User: I have two sequences and want to learn what makes one a better partner for the other. The target is a DUF3572 family protein from Sphingomonas, possibly one domain of it: MPVTTPTDAVSLGLIALATAVSDERRARRFLNLTGIGTEELRARAADPAILAALIRFLEAFEPDLVEVAGEIGVKPDELVAARRALEEAEQQ
The starting binder is a nanobody, numbered sequentially along the chain: EVQLVESGGGLVQPGGSLRLSCTTSTSISDFILLGWYRQAPGKQRELVASITSSGSTLYADSMKGRFTISRDNARNTVFLEMNNLTTEDTAVYYCNAKSWSSDGVVDSYWGQGTQVTVSS

The two are predicted to dock like this:
């Protein structure tokens, strides 16, 4: 599932976010490390900055990145590509 | 208690079309993400299509142009329109929904699945 545009990257990012934080322990680590509260996360879930932060969190611990990518049926490289696209969208 | 019920599967000839439905027991506007997955015999479950609360969609490459995901908030239903079906589309199709949780962050829910068989 290639990710080549900001719209595709937001959708893949949101899929990744929802998948990753369905694991309670991972969700707590993400919130603790980023300082993002659950209310802020809910309000900004489609924000490229939030989605990119989630994927960077996964990249920082490869077993999580691999597990989430596998669950949603993409390669880890596709998540990394989505993060790059999300960061490019944030700069604009 | 969230329940997802798929319907619309069945037997269809190659080149044919089917429309799958997934009805939720709660408002679908409450879900962050709705999607369709499929699992063919001997294969891993794979994403077919997803739709966000804002209506953004994502499709697996092999389904682009043939399948359309959509949602009807008034009927609490997400749809998958499948066109130009081939025998390789034979699988059990599952609906998935993800929502914000009151005491976690996100909960994930699955339907029981509906069989799609493409055969002449």
């Amino acid at each position: 599932m290639p990710v080549t545009t900001p719209t595709d990257a937001v959708s893949l990012g949101l899929i990744a976010l929802a998948t990753a934080v369905s694991d309670e322990r991972r969700a707590r680590r993400f919130l603790n490390l980023t300082g993002i509260g659950t209310e802020e996360l809910r309000a900004r879930a489609a924000d490229p900055a939030i989605l990119a932060a989630l994927i960077r969190f996964l990249e920082a611990f490869e077993p999580d990145l691999v597990e989430v990518a596998g669950e949603i049926g993409v390669k880890p490289d596709e998540l990394v590509a989505a993060r790059r696209a999300l960061e490019e969208a944030e700069q604009q | 208690e969230v329940q997802l019920v798929e319907s619309g599967g069945g037997l269809v000839q190659p080149g044919g079309s089917l429309r799958l439905s997934c009805t939720t027991s709660t408002s679908i506007s409450d879900f962050i993400l709705l999607g369709w997955y499929r699992q063919a015999p001997g294969k891993q479950r794979e994403l077919v299509a997803s739709i966000t609360s804002s209506g953004s969609t994502l499709y697996a490459d092999s389904m682009k142009g043939r399948f359309t995901i959509s949602r009807d908030n008034a009927r609490n239903t997400v749809f998958l329109e499948m066109n130009n079906l081939t025998t390789e589309d034979t699988a059990v199709y599952y609906c998935n929904a993800k929502s914000w949780s009151s005491d976690g962050v996100v909960d994930s829910y699955w339907g029981q699945g509906t069989q799609v068989t493409v055969s002449s």
Where do they meet?

Advisor: Mostly on the target's helices, where I15, A18, V21, A27 and L41 offer greasy surface beside the charged E24 and R42. Loop residues M1, A45, G73, V74 and K75 add to the edge. In the binder, CDR3 does most of the work: K98 lies on A18 and T19, W100 on L41, R42 and A45, V105 on V21 and A27, and V106 on A18, V21 and S22. L33 in CDR1 and S50, T52 and L58 in CDR2 cover L14, I15 and M1. Every structure and binding effect discussed here is computed; none has been measured. Each variant is compared with the best design so far, the parent sequence.

User: Start with the tryptophan in CDR3. What does W100T do?

Advisor: Predicted affinity decreases sharply, so the parent sequence stays as it is. W100 covers target residues L41, R42 and A45. With T100, the binder is no longer placed confidently, so there are no new contacts to compare. A likely reason is that threonine is too small to replace the broad aromatic surface.

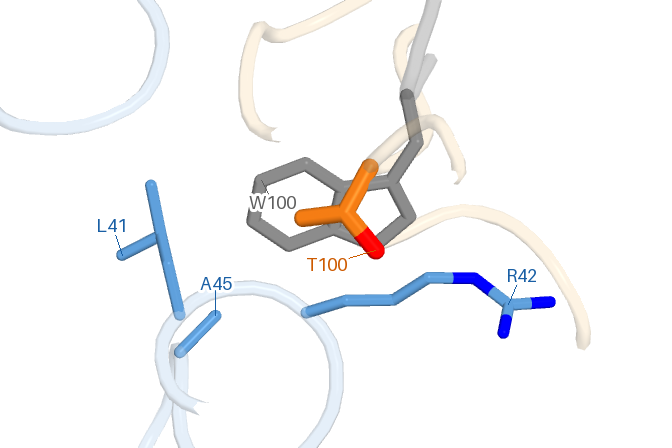
W100T near target residues L41, R42 and A45, with the old side chain in gray, the new one in orange and the target in blue. In every panel, a dashed line is a polar contact in that particular model; the description keeps to bonds found in a majority of the models.

User: What about W100A+G104Y, which removes the tryptophan but puts an aromatic residue elsewhere in CDR3?

Advisor: This variant is also predicted to bind far worse, and it is dropped. W100 again loses its place on L41, R42 and A45, while G104 only grazes the target's R28 to begin with. The predicted complex is again too uncertain to read contacts for A100 or Y104. Losing the large aromatic side chain probably matters here too, but the pair doesn't show what G104Y does alone.

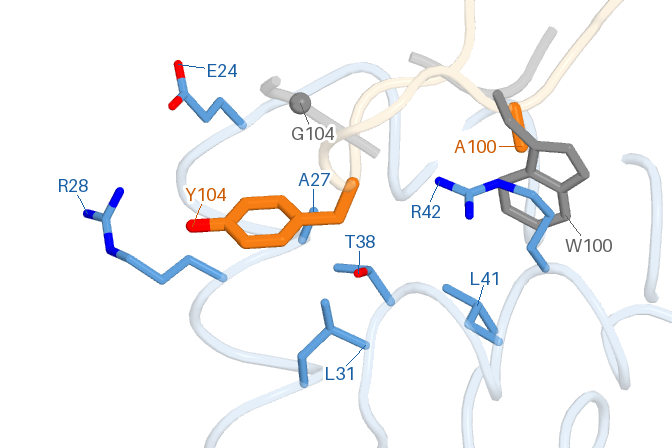
W100A and G104Y near target residues E24, A27, R28, L31, T38, L41 and R42.

User: Next is T57K+S101N, one edit in CDR2 and one in CDR3.

Advisor: Predicted binding is about the same, and the parent sequence is kept. Residue 57 has no steady target contact as either threonine or lysine. At 101, the binder's backbone hydrogen-bonds to the target's R42 before and after, which may be why the new side chain matters little. Nearby, V106 gains a backbone-to-backbone hydrogen bond with V21, while V105 loses its packing there.

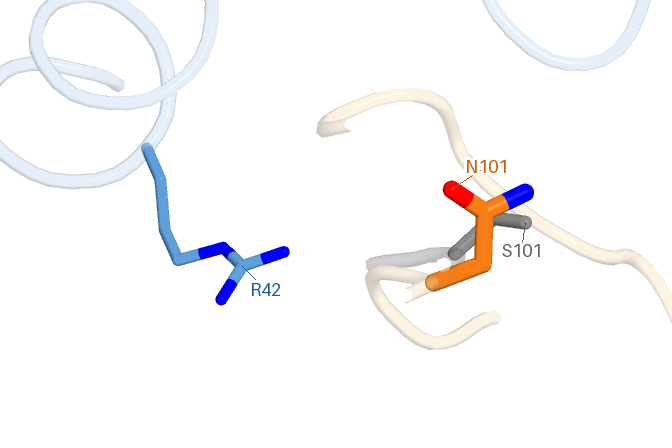
S101N beside target residue R42.

User: And S50Q+S101G?

Advisor: Predicted affinity barely moves, so neither edit is carried forward. Q50 still rests on the target's I15, as S50 does, and G101 keeps the backbone hydrogen bond to R42. V105 gives up V21 and A27, while V106 gains a backbone hydrogen bond with V21. That bond to R42 survives even without a side chain at 101, in keeping with its backbone origin.

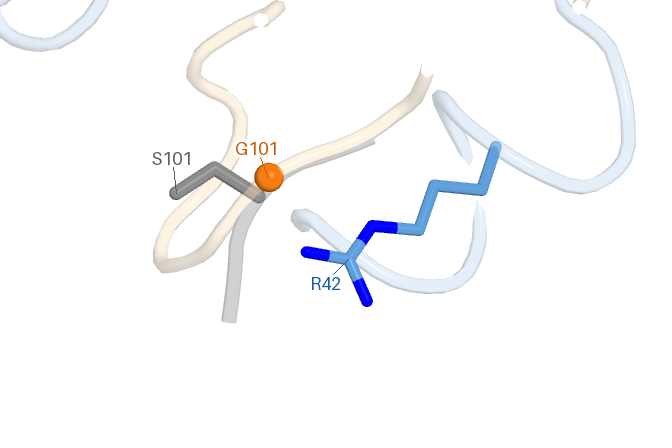
S101G beside target residue R42.

User: Does L58I+S102G change the picture?

Advisor: Hardly: predicted binding is level with the parent sequence, which remains in place. L58 in CDR2 covers M1 and I15; I58 covers S11, L12 and I15 instead. Residue 102 touches R42 only lightly in both forms. Isoleucine is about as large and as greasy as leucine, which plausibly explains the even trade.

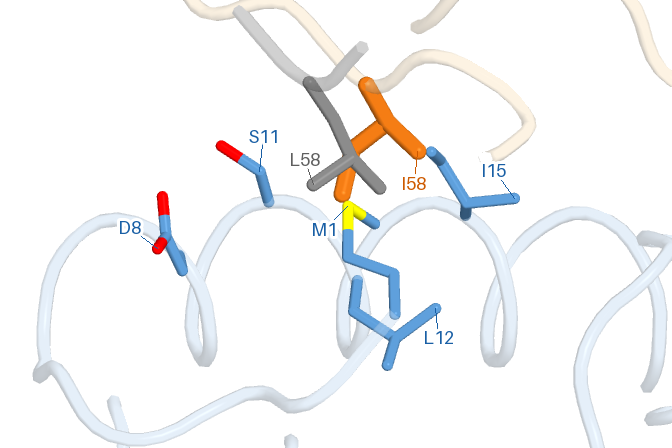
L58I near target residues M1, D8, S11, L12 and I15.

User: What happens with S108G, late in CDR3?

Advisor: Predicted affinity is essentially unchanged, and S108 stays. The serine makes only slight contact with the target's S22, and the glycine makes none that lasts. There was probably little contact to lose.

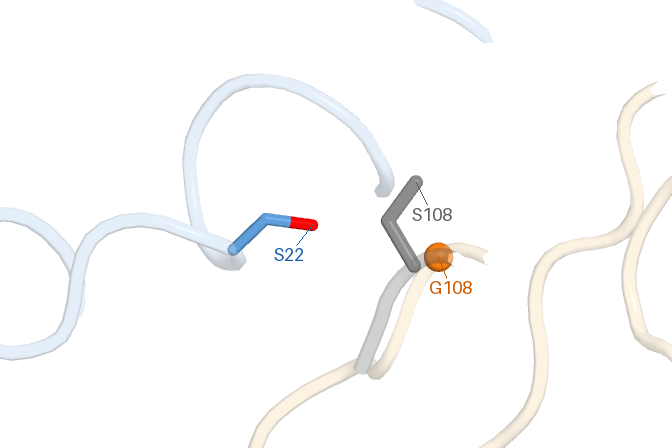
S108G near target residue S22.

User: Y59F removes a hydroxyl group in CDR2. What is its effect?

Advisor: No clear change in predicted binding, so the parent sequence keeps Y59. Neither the tyrosine nor the phenylalanine has a steady contact with the target. The hydroxyl therefore doesn't appear to serve the interface directly.

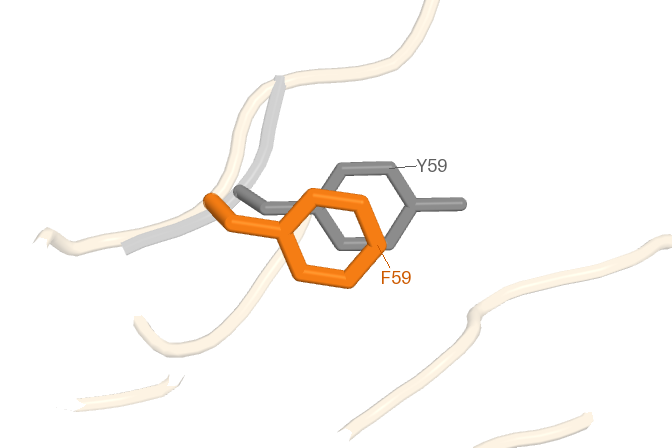
Y59F, with no target residue close enough to be drawn.

User: Now D107A, which swaps a charged CDR3 residue for a small neutral one.

Advisor: This variant is predicted to bind better, and D107A joins the parent sequence. Neither D107 nor A107 touches the target steadily. Elsewhere, though, T52 now packs against I15 and L58 reaches V74. Removing a negative charge may let the binder settle more easily, but the contacts don't show how position 107 would cause those distant gains.

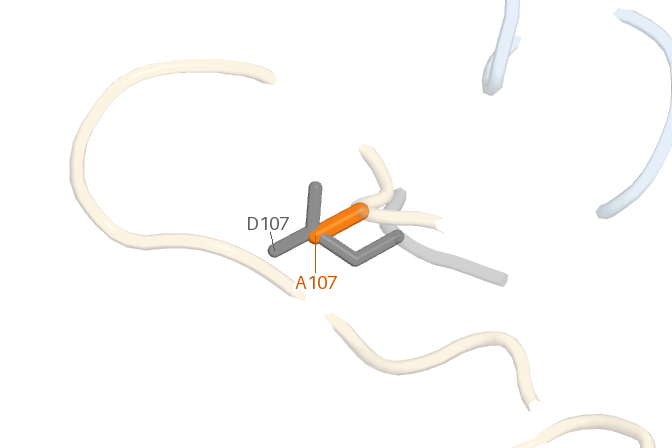
D107A, with no target residue close enough to be drawn.

User: On that new parent sequence, what does S101F do?

Advisor: Predicted binding is weaker, and S101 is retained. F101 still makes the backbone hydrogen bond to R42, but the whole binder shifts. V105 trades V21 for E24, and V106 loses S22 while gaining a backbone hydrogen bond with V21. The bulk of phenylalanine is a plausible cause of the shift.

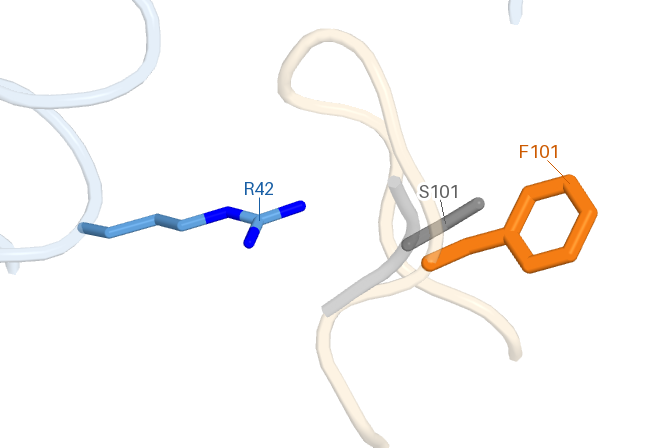
S101F beside target residue R42.

User: And S56G+D103E, a CDR2 edit with a CDR3 edit?

Advisor: Predicted affinity increases, and both edits are carried forward. On paper this looks surprising: S56 has a hydrogen bond to the target's S11, whereas G56 only brushes that residue. D103 touches R28 lightly, and E103 has no steady contact. The listed contacts don't explain the gain, and the pair leaves open which edit helps.

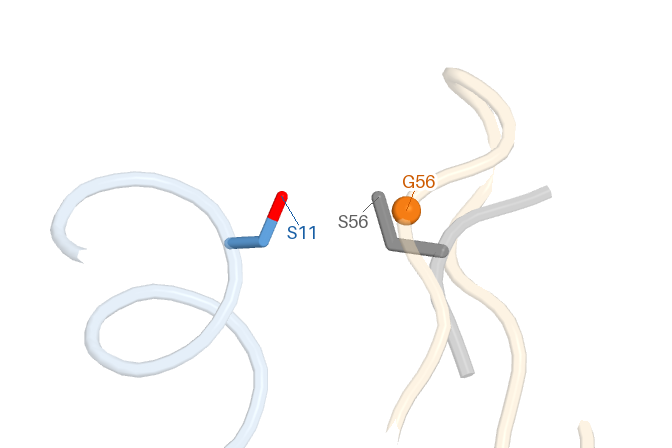
S56G near target residue S11.

User: K98E reverses a charge in CDR3. How does it fare?

Advisor: Much worse: predicted affinity drops steeply, and K98 stays in the parent sequence. The lysine lies against the target's A18 and T19. E98 makes only faint contact with A18, T19 and S22. Glutamate is shorter as well as negatively charged, so it probably covers this patch less well.

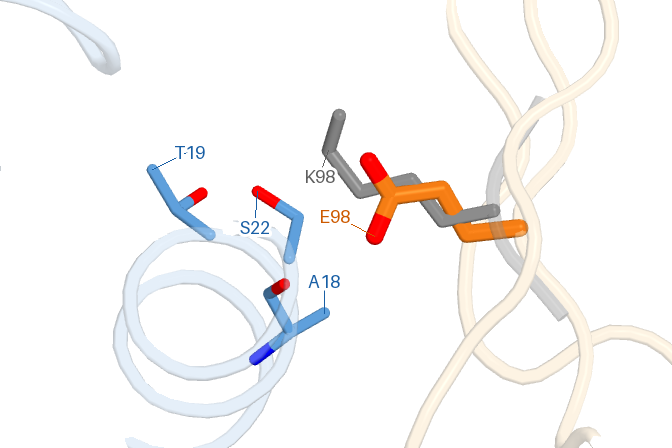
K98E near target residues A18, T19 and S22.

User: Try L58V+S101R.

Advisor: This variant is predicted to bind far worse, and both edits are discarded. In the current parent sequence, L58 packs against I15, I72 and V74; V58 meets S11, L12 and I15 instead, losing the loop side of the site. Residue 101 touches R42 only lightly, before and after. Placing an arginine near the target's own arginine may add repulsion, but the shares of the two edits can't be separated.

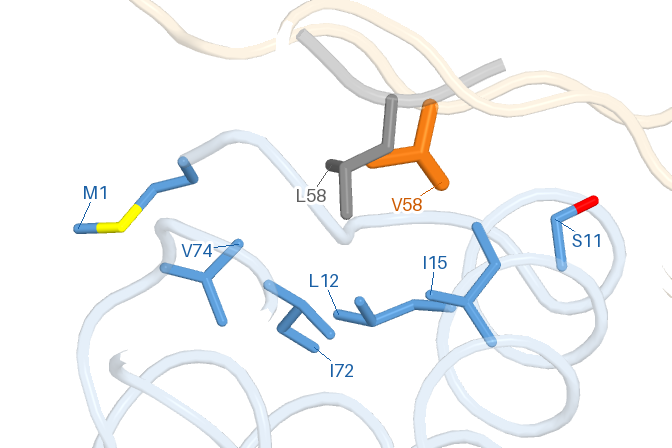
L58V near target residues M1, S11, L12, I15, I72 and V74.

User: What if L58V comes with a different partner, as L58V+V106I?

Advisor: Predicted binding is weaker here too, though the drop is less severe, and the parent sequence stands. V58 keeps I15 and gains L12 but again loses I72 and V74, perhaps because valine is smaller. I106 exchanges S22 for A18 while holding V21. S50 gains I15, and K98 loses T19. The loss can't be assigned to either edit alone.

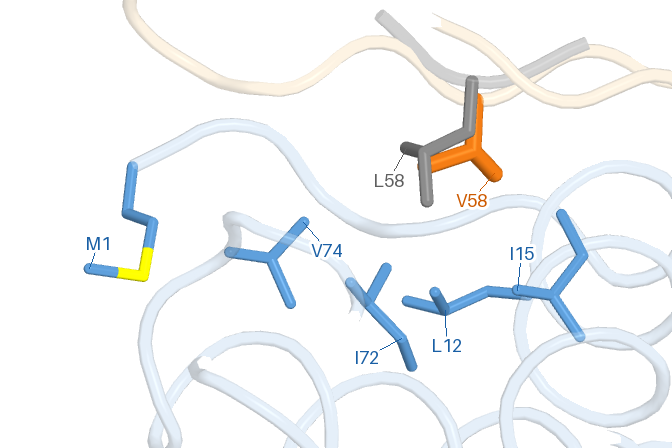
L58V near target residues M1, L12, I15, I72 and V74.

User: I28L+L34V changes two greasy CDR1 residues. What follows?

Advisor: Predicted affinity increases, and both edits enter the parent sequence. None of the side chains involved, old or new, has a steady target contact. Any benefit must therefore be indirect, perhaps through packing within the nanobody, but the contacts neither confirm that nor separate the two edits.

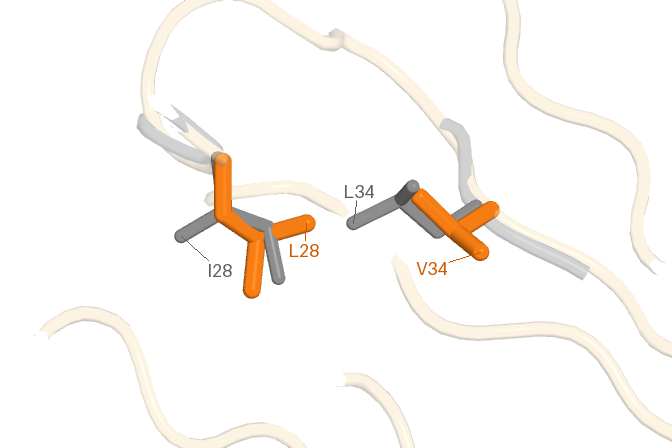
I28L and L34V, with no target residue close enough to be drawn.

User: Then L33V+G104V, which trims one side chain and adds another?

Advisor: The variant is predicted to bind better, and both edits are kept. L33 packs on I15, while the smaller V33 just grazes I15 and A18. In CDR3, G104 has only a light touch on R42, but V104 packs against E24. That added contact may outweigh the reduced one, although the edits were not separated.

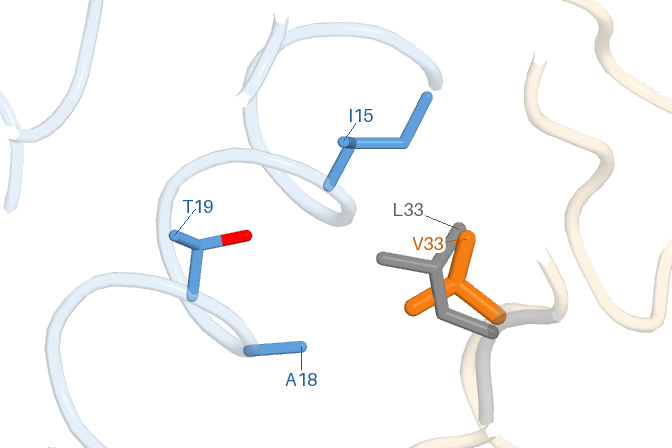
L33V near target residues I15, A18 and T19.

User: Does V104I, with a slightly larger side chain, go further?

Advisor: No, predicted affinity stays about the same, and V104 remains. I104 packs on E24 just as V104 does, so the extra bulk seems to find no new partner.

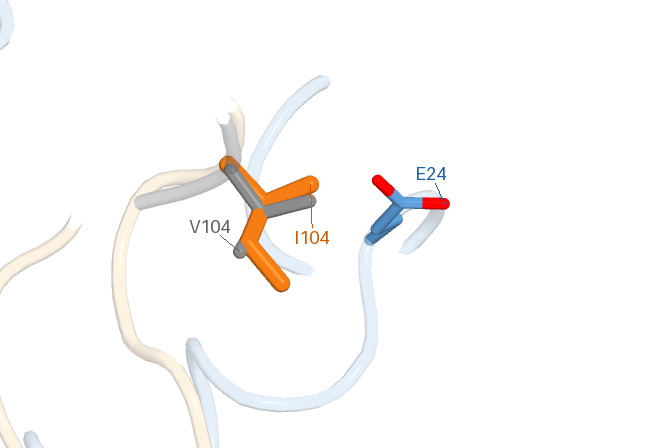
V104I near target residue E24.

User: Which sequence comes out on top, and how does it hold the target?

Advisor: The best design combines D107A, S56G+D103E, I28L+L34V and L33V+G104V, and is predicted to bind far better than the start: EVQLVESGGGLVQPGGSLRLSCTTSTSLSDFIVVGWYRQAPGKQRELVASITSSGGTLYADSMKGRFTISRDNARNTVFLEMNNLTTEDTAVYYCNAKSWSSEVVVASYWGQGTQVTVSS

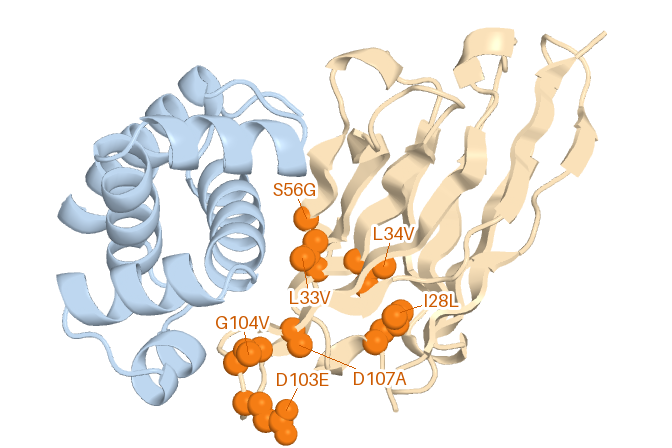
The whole final complex, with the target in pale blue, the binder in pale orange and the changed side chains as orange spheres.

User: So what does this target want from a binder?

Advisor: The predictions favor a greasy, well-filled CDR3 with one large aromatic anchor. W100 belongs on L41, R42 and A45; both variants without it fare far worse. K98 should stay long and avoid a negative charge, since it covers A18, T19 and S22. V105 and V106 line the helix around A18, V21 and A27; V105 is never varied, and V106I is tried only alongside L58V. At 104, valine and isoleucine do equally well against E24.

At 101, small or modest side chains are tolerated because the backbone makes the bond to R42. Phenylalanine is predicted to hurt, and arginine is suspect, though tested only with L58V. In CDR2, position 58 suits a larger greasy residue: leucine reaches I15, I72 and V74, isoleucine holds level in the starting design, and valine appears only in weaker pairs. I32 on L14 and A18, L47 on I72 and G73, and T52 on I15 complete the final interface.

Some gains come from residues away from the contacts. Alanine is favored over aspartate at 107, while the paired edits at 56 and 103, and at 28 and 34, help for reasons the contacts don't reveal. One open question is the binder's D61, which sits near the target's E78, where two negative charges may repel.